A binder for this site on a YdhG-like domain-containing protein has to solve two chemical problems at once. It must cover aromatic and aliphatic side chains, and it must supply partners for the polar groups among them, which give up water when buried.

The target sequence is: MRKVILESDPDLTEEWKWNSAVWTRSGLVCSAGAFKDHVKVNFFNGASLEDPKGLFNAGLDAKKTRAIDFSERDNIDGSALKDLVRAAVAHNLSAGKKK

The starting antibody Fv is: VH: EVQLVESGGDLVKPGGSLKLSCAASGFTFSEYWMSWVRQTPDKRLEWVATIEPDGDETYYPDSVKGRFTISRDNAKNTLYLQMSSLKSEDSAMYYCARGSPYFAYTLEYWGQGTLVTVSA VL: DIVMTQSPSSLTVTAGEKVTMSCTSSQSLYYKLFEKNGLTWYQQKPGQPPKVLIYWASKRESGVPDRFTGSGSGTDFTLTISSVQAEDLAVYYCQNVKTDSLTFGGGTKLELK

Computed backbone of the complex, before any changes:
Amino acid sequence: MRKVILESDPDLTEEWKWNSAVWTRSGLVCSAGAFKDHVKVNFFNGASLEDPKGLFNAGLDAKKTRAIDFSERDNIDGSALKDLVRAAVAHNLSAGKKK
Amino acid sequence: EVQLVESGGDLVKPGGSLKLSCAASGFTFSEYWMSWVRQTPDKRLEWVATIEPDGDETYYPDSVKGRFTISRDNAKNTLYLQMSSLKSEDSAMYYCARGSPYFAYTLEYWGQGTLVTVSA
Amino acid sequence: DIVMTQSPSSLTVTAGEKVTMSCTSSQSLYYKLFEKNGLTWYQQKPGQPPKVLIYWASKRESGVPDRFTGSGSGTDFTLTISSVQAEDLAVYYCQNVKTDSLTFGGGTKLELK
């Protein structure tokens, strides 16, 4: 998971803040946190992203965020996850260009 | 300066109810995960409840699930803990604690606490 | 729930001594998706709320002196103070990092002779 996210964009900044991994590029991209039976990855602007493979499975009613809950035993679709991360980066870059 | 000020702690009888408040200032309250943690007389720390920044999801240990409700009013910068069916083992100092914008696991800033005593 | 067990419950030492205390968990805290162990150490000085000392088992919080070292993996973790100072008098707690199951150890009280 972490390696897949980092491979999505060489200019991502990774920080381990307050027991969360946070990835940024021109703003917040996603974060990951631990839960009892799963790991959650939050996409801060996930509601604005296309999700053609249906990876988002949590926070589906949230105004801006979307999330992916992974169990430790899940196989991660690395290609789909990279596509979401790249979409989130593209969203941040286009927001900066507008003003 | 970040401030968290708890209030509403009192002496109550078993089976009673109490509502705690935590007034927050010095930061954008609506952006942060918030928690309640209690410290019992024997100095043990027990997590009590956690709430997401927008209030959509809440989390509780089995010991208080169904009896306690965490809530927040982001317009008033206030965190709440509604307690019911109180037991003597609920006697503790109750701390309001600020998590992060991302998750509530590390509790960076804590208030000074409000004392709850449950006795016959 | 994850049970966090700390030992010893208290220590009395002389200033300048090396101190080691232990924290064990009923389940592994190693998250392969993170490649990290999800354990936080807190310090609580008398009359104060707890404060973060070490996160992700081994990373010092900003402003924490180099004499504090966290180590361990899986179920077994250690906090070491290489040369205890008077301001280190406190109770030390470990905590798992699960957002929906934040359980603490029972604490280790550090006292100076």

All structures and binding effects here come from computation, and none has been measured. Numbering is sequential along each chain rather than by an antibody scheme. Antibody residues are marked heavy or light, and unmarked residues belong to the target. Each variant is made from, and compared with, the best design so far, called the working design.

Light Phe34→Leu replaces a CDR-L1 ring that touches Met1, Trp16, Ala32, Gly33, Ala34 and Val39. The predicted verdict is stabilizing for binding, and this becomes the working design. Leucine keeps Ala32, Ala34 and Val39, while light Tyr31 gains a hydrogen bond to the Phe35 backbone. The smaller side chain may let the loop settle better.

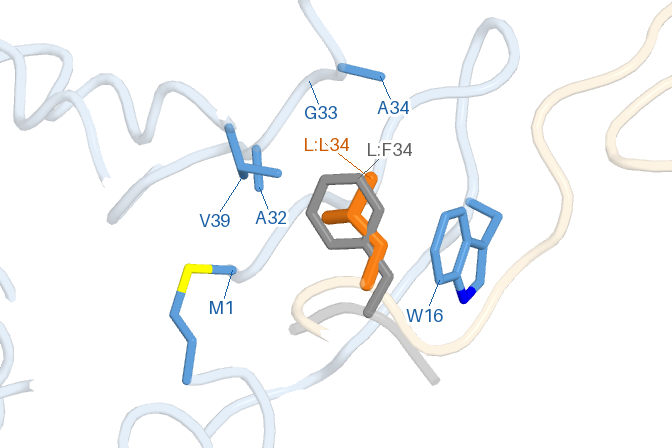
Light Phe34→Leu near Trp16, Ala32, Ala34 and Val39, with the old side chain gray, the new one orange and target residues blue. These views use one predicted model apiece and draw its polar contacts as dashes; the text goes by what most predictions agree on, which may be fewer bonds.

In heavy Tyr59→Leu + light Leu33→Tyr, the original tyrosine rests on Phe35, and the original leucine on Met1, Val39, Phe70 and Glu72. Predicted recognition is far poorer, and the pair is dropped. No reliable bound arrangement emerges, so neither swap can be singled out.

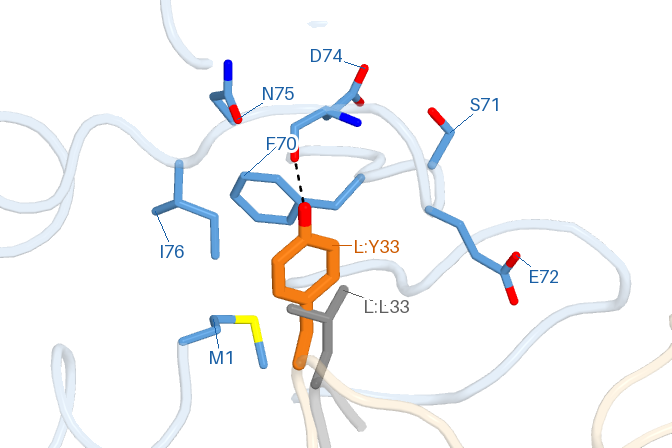
Light Leu33→Tyr near Met1, Phe70, Glu72 and Ile76.

Heavy Tyr105→Asp alters a CDR-H3 residue that contacts Asn19 and Gly33 and hydrogen-bonds to Ser20 and the Asn19 backbone. The modelled interaction is strengthened, and the swap is kept. Aspartate stays against Asn19 and bonds to both the backbone and side chain of Ser20. A short carboxylate probably suits these closely spaced hydrogen-bond donors.

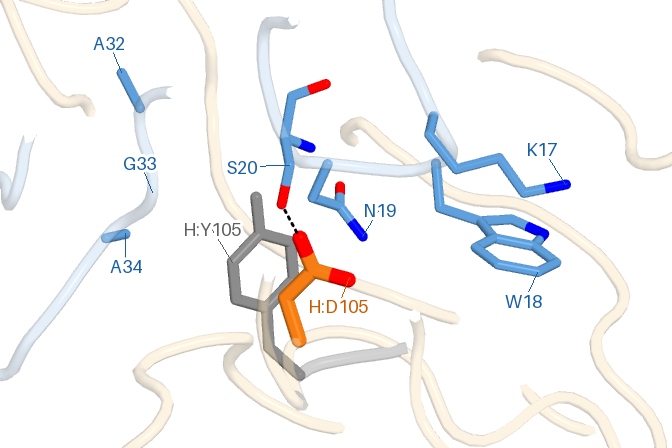
Heavy Tyr105→Asp beside Asn19, Ser20 and Gly33.

Light Gly38→Pro changes a CDR-L1 residue that only grazes Asn19. The swap is predicted to stabilize binding and joins the working design. Proline packs against Asn19 and Ala34. Its ring likely fills spare room, and it may also reduce the loop flexibility that must be lost on binding.

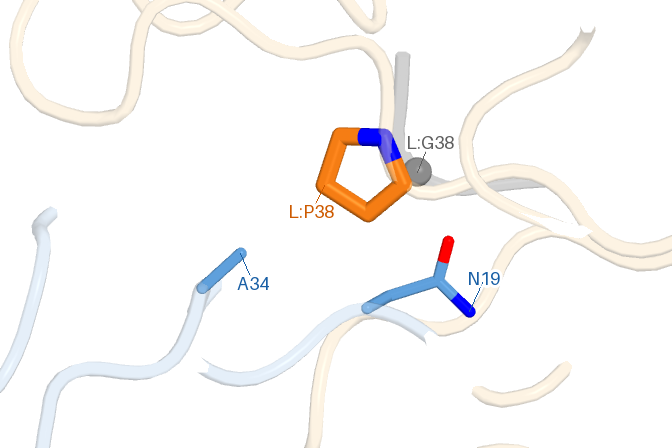
Light Gly38→Pro beside Asn19 and Ala34.

Heavy Phe103→Ile removes a CDR-H3 ring lying across Ser31, Ala32, Gly33, Phe35, Lys40 and Asn42. Computed recognition is much poorer, so phenylalanine stays. Isoleucine reaches only Ser20 and Gly33. These strands seem to need a broad, flat partner, which a branched chain cannot supply however hydrophobic it is.

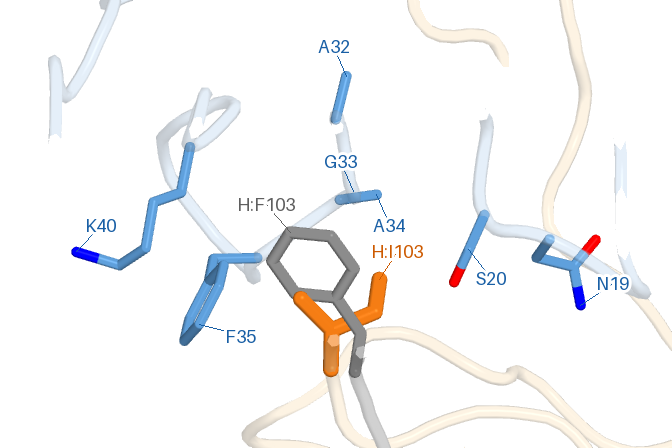
Heavy Phe103→Ile near Ser20, Gly33, Phe35 and Lys40.

Light Lys36→Phe + light Tyr55→Phe changes a CDR-L1 residue on Trp16 and a framework residue on Trp18. The predicted interaction is preserved at about the same level, and the pair is not adopted. Light Phe36 touches Trp16, Asn19 and Ala34, and light Phe55 still meets Trp18. Light Leu34 loses Ala34, so contact may partly be redistributed rather than added.

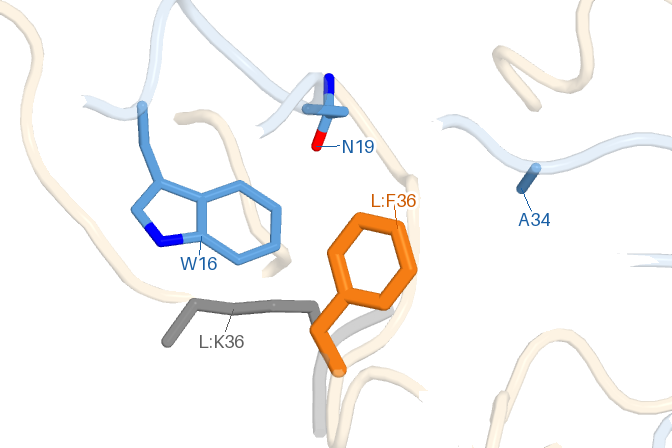
Light Lys36→Phe near Trp16, Asn19 and Ala34.

Heavy Asp105→Glu lengthens a side chain that now bonds to the backbones and side chains of Asn19 and Ser20. The computed verdict is destabilizing, and aspartate remains. Glutamate adds contact with Trp18 but loses the bonds to the Asn19 side chain and Ser20 backbone. With charge unchanged, the extra methylene probably misplaces the carboxylate.

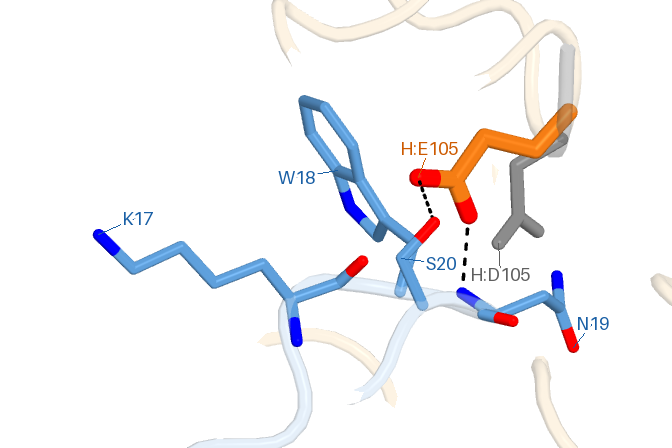
Heavy Asp105→Glu beside Trp18, Asn19 and Ser20.

Light Asp100→Gln concerns a CDR-L3 residue that packs against Phe35 and Lys36 and bonds to the latter's backbone. Recognition is predicted to be far poorer, and the swap is discarded. Glutamine retains only Phe35. Being longer and neutral, it plausibly forfeits both the hydrogen-bond geometry and an attraction to the target's lysine.

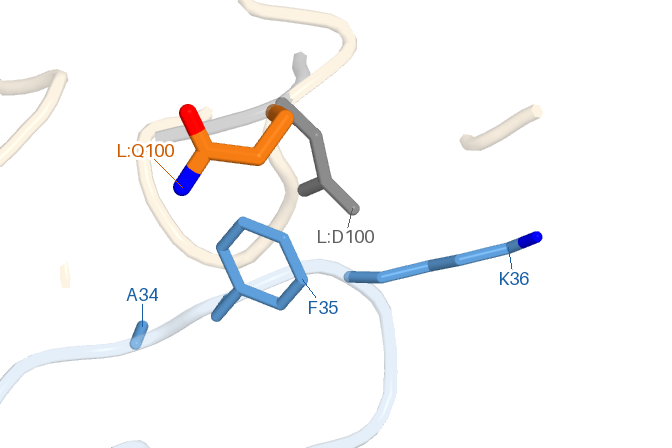
Light Asp100→Gln near Ala34, Phe35 and Lys36.

Heavy Ser100→Asn + light Tyr55→Phe changes two residues that rest on Trp18. The modelled interaction is essentially preserved, and the working design stands. Both keep Trp18, and the asparagine also packs on Lys17 and bonds to its backbone and to Ser20. The contacts do not explain why these additions bring no net gain.

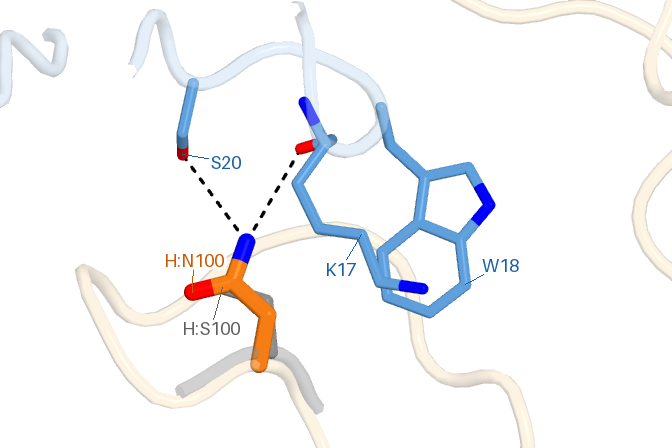
Heavy Ser100→Asn beside Lys17, Trp18 and Ser20.

Heavy Gly99→Val adds a side chain at the base of CDR-H3, where glycine just brushes Trp18. The swap is predicted to be strongly destabilizing and is rejected. The complex cannot be modelled with confidence. Valine may crowd the loop or forbid a backbone shape that glycine allows.

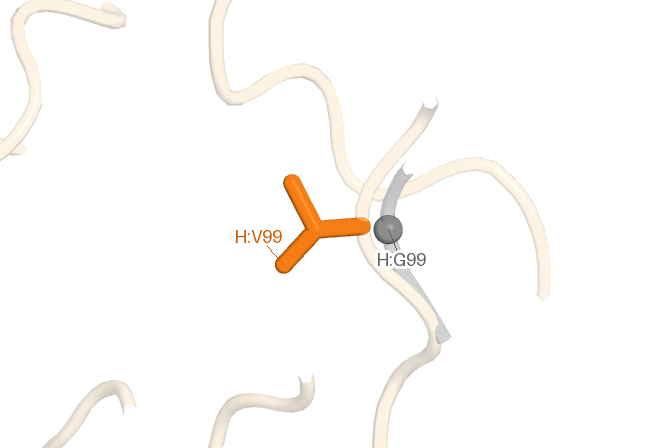
Heavy Gly99→Val laid onto the working design's pose, with no target residue close enough to draw.

In heavy Tyr102→Lys + light Asp100→Tyr, the original tyrosine covers Lys17, Val22, Leu28 and Phe44, while the aspartate holds Phe35 and Lys36. Computed recognition is far poorer, and neither swap is kept. No dependable placement is found. Charge on a hydrophobic patch, loss of the aspartate, or both could be responsible.

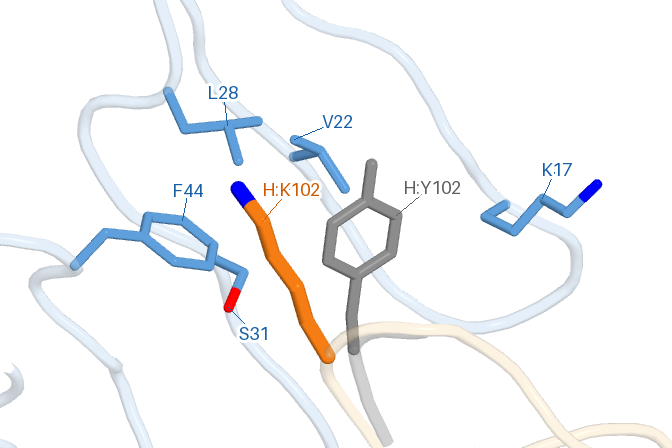
Heavy Tyr102→Lys laid onto the working design's pose, near Lys17, Val22, Leu28 and Phe44.

Heavy Asp105→Trp puts a large ring in place of the carboxylate bonded to Asn19 and Ser20. The predicted interaction is weakened, so aspartate stays. Tryptophan makes only glancing contact with Trp18 and Asn19, and the hydrogen bonds vanish. Together with tyrosine and glutamate, this suggests that the position rewards a compact polar fit.

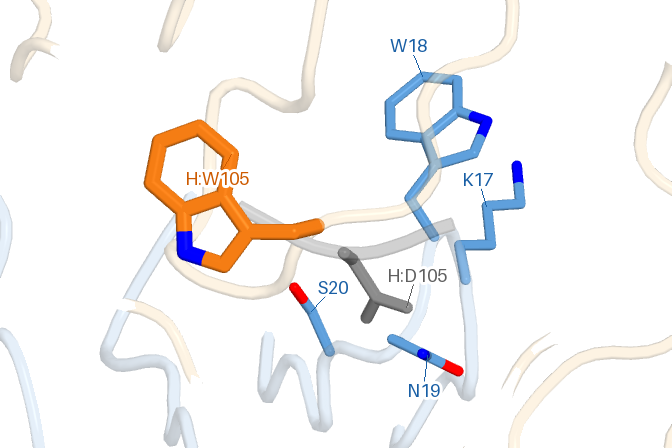
Heavy Asp105→Trp near Trp18, Asn19 and Ser20.

Light Val97→Thr exchanges a methyl for a hydroxyl in a CDR-L3 residue packed against Asn19. The predicted verdict is strongly destabilizing, and valine is retained. Threonine hydrogen-bonds to Asn19, but light Tyr31 and light Leu33 lose interactions with Glu72. The new bond may not repay the cost of burying a hydroxyl and shifting CDR-L1.

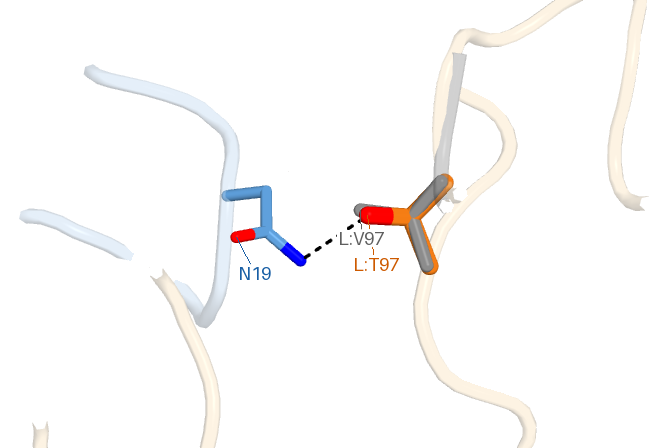
Light Val97→Thr beside Asn19.

Light Glu61→Met replaces a CDR-L2 residue that hydrogen-bonds to Trp18. Modelled recognition is intact but about the same, and glutamate stays. Methionine packs on Trp18 instead, so polar and nonpolar contact appear roughly interchangeable here.

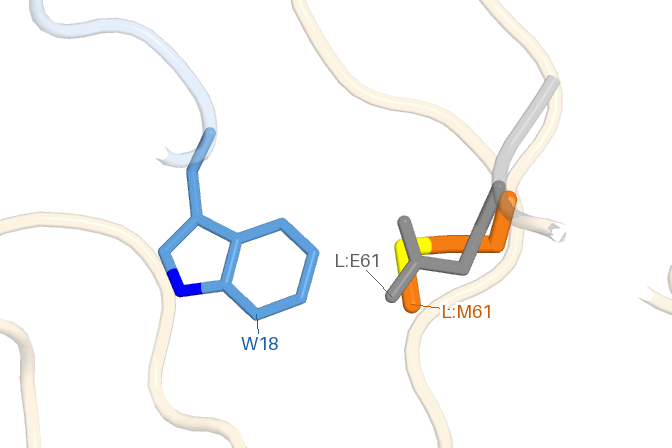
Light Glu61→Met beside Trp18.

Heavy Ser100→Asn + light Lys36→Phe changes residues resting on Trp18 and Trp16, respectively. The interaction is predicted to be strengthened, and both swaps enter the working design. Asparagine adds bonds to Ser20 and the Lys17 backbone, while phenylalanine spans Trp16, Asn19 and Ala34. Each was neutral alongside light Tyr55→Phe. Their benefits may add up, or that partner may have masked them; neither is tested alone.

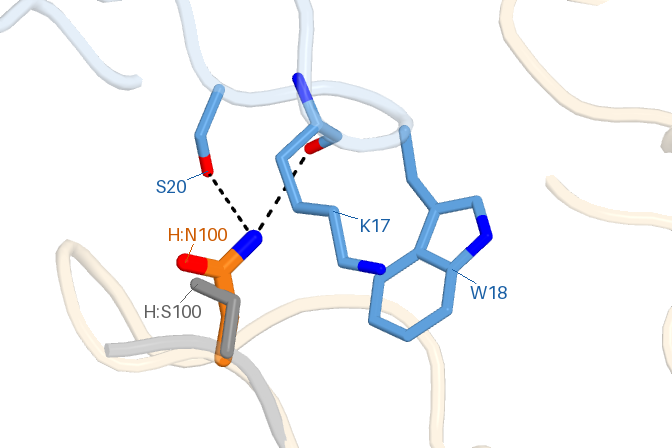
Heavy Ser100→Asn beside Lys17, Trp18 and Ser20, in the variant that also carries light Lys36→Phe.

Heavy Tyr102→Asn shrinks a residue now packed on Val22 and Phe44. The computed verdict is destabilizing, and tyrosine remains. Asparagine touches Ser31 and Phe44 but loses Val22, and heavy Asn100 loses its bond to Ser20. A small amide probably covers this hydrophobic patch poorly.

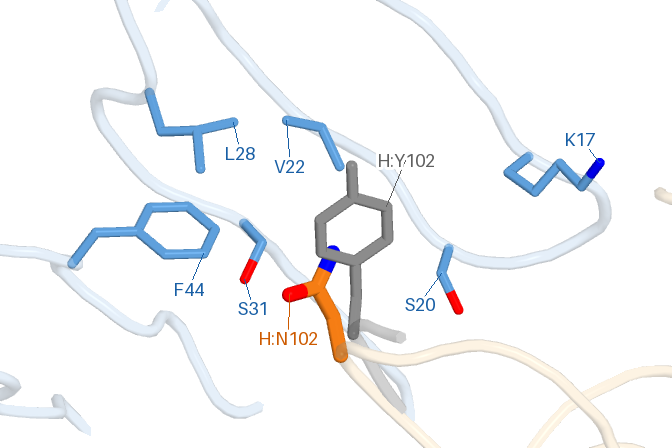
Heavy Tyr102→Asn near Val22, Ser31 and Phe44.

Heavy Tyr102→Leu sets an aliphatic side chain in place of the same ring on Val22 and Phe44. Predicted recognition is poorer, and the swap is dropped. Leucine keeps both contacts and adds Ser20, so contacts alone do not explain the loss. Tyrosine's size or flat aromatic shape may matter beyond hydrophobicity.

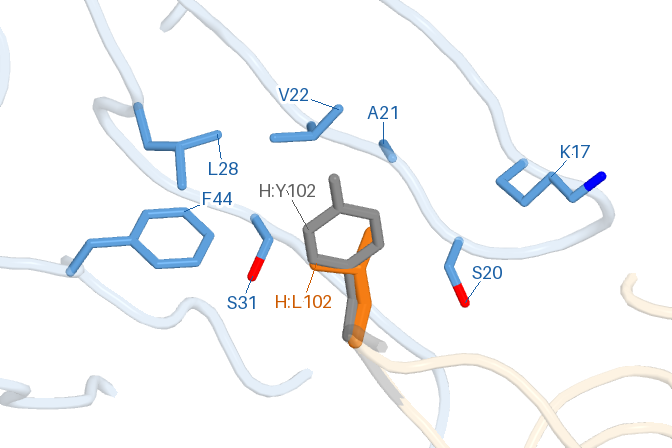
Heavy Tyr102→Leu near Ser20, Val22 and Phe44.

The best design overall carries heavy Ser100→Asn + heavy Tyr105→Asp + light Phe34→Leu + light Lys36→Phe + light Gly38→Pro. Its interface is modelled with confidence, and it is predicted to bind far better than the starting antibody.

Its sequence is: VH: EVQLVESGGDLVKPGGSLKLSCAASGFTFSEYWMSWVRQTPDKRLEWVATIEPDGDETYYPDSVKGRFTISRDNAKNTLYLQMSSLKSEDSAMYYCARGNPYFADTLEYWGQGTLVTVSA VL: DIVMTQSPSSLTVTAGEKVTMSCTSSQSLYYKLLEFNPLTWYQQKPGQPPKVLIYWASKRESGVPDRFTGSGSGTDFTLTISSVQAEDLAVYYCQNVKTDSLTFGGGTKLELK

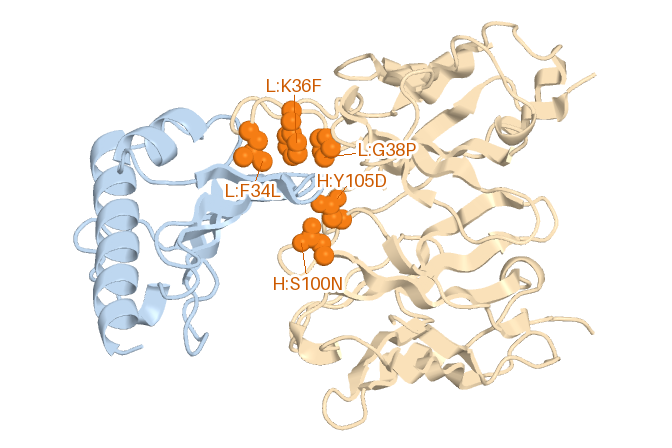
The final complex, with the target pale blue, the antibody pale orange and side chains that differ from the start as orange spheres.

For this target, the predictions favor an interface carried by CDR-H3, CDR-L1 and CDR-L3. Aromatic rings suit heavy 102, over Val22 and Phe44, and heavy 103, across the strands around Gly33 and Lys40. Short aspartates suit heavy 105, at Asn19 and Ser20, and light 100, at Lys36. Compact nonpolar residues fit the light chain: leucine at 34, proline at 38 and valine at 97. Heavy Asn100 and light Phe36 are favored as a pair.

The predictions argue against replacing those rings with aliphatic or polar groups, lengthening those aspartates, putting valine at heavy 99 or adding a hydroxyl at light 97. Changing heavy Tyr59 and light Leu33 together also looks risky. Throughout, a side chain's shape and reach appear to matter more than simply gaining another contact.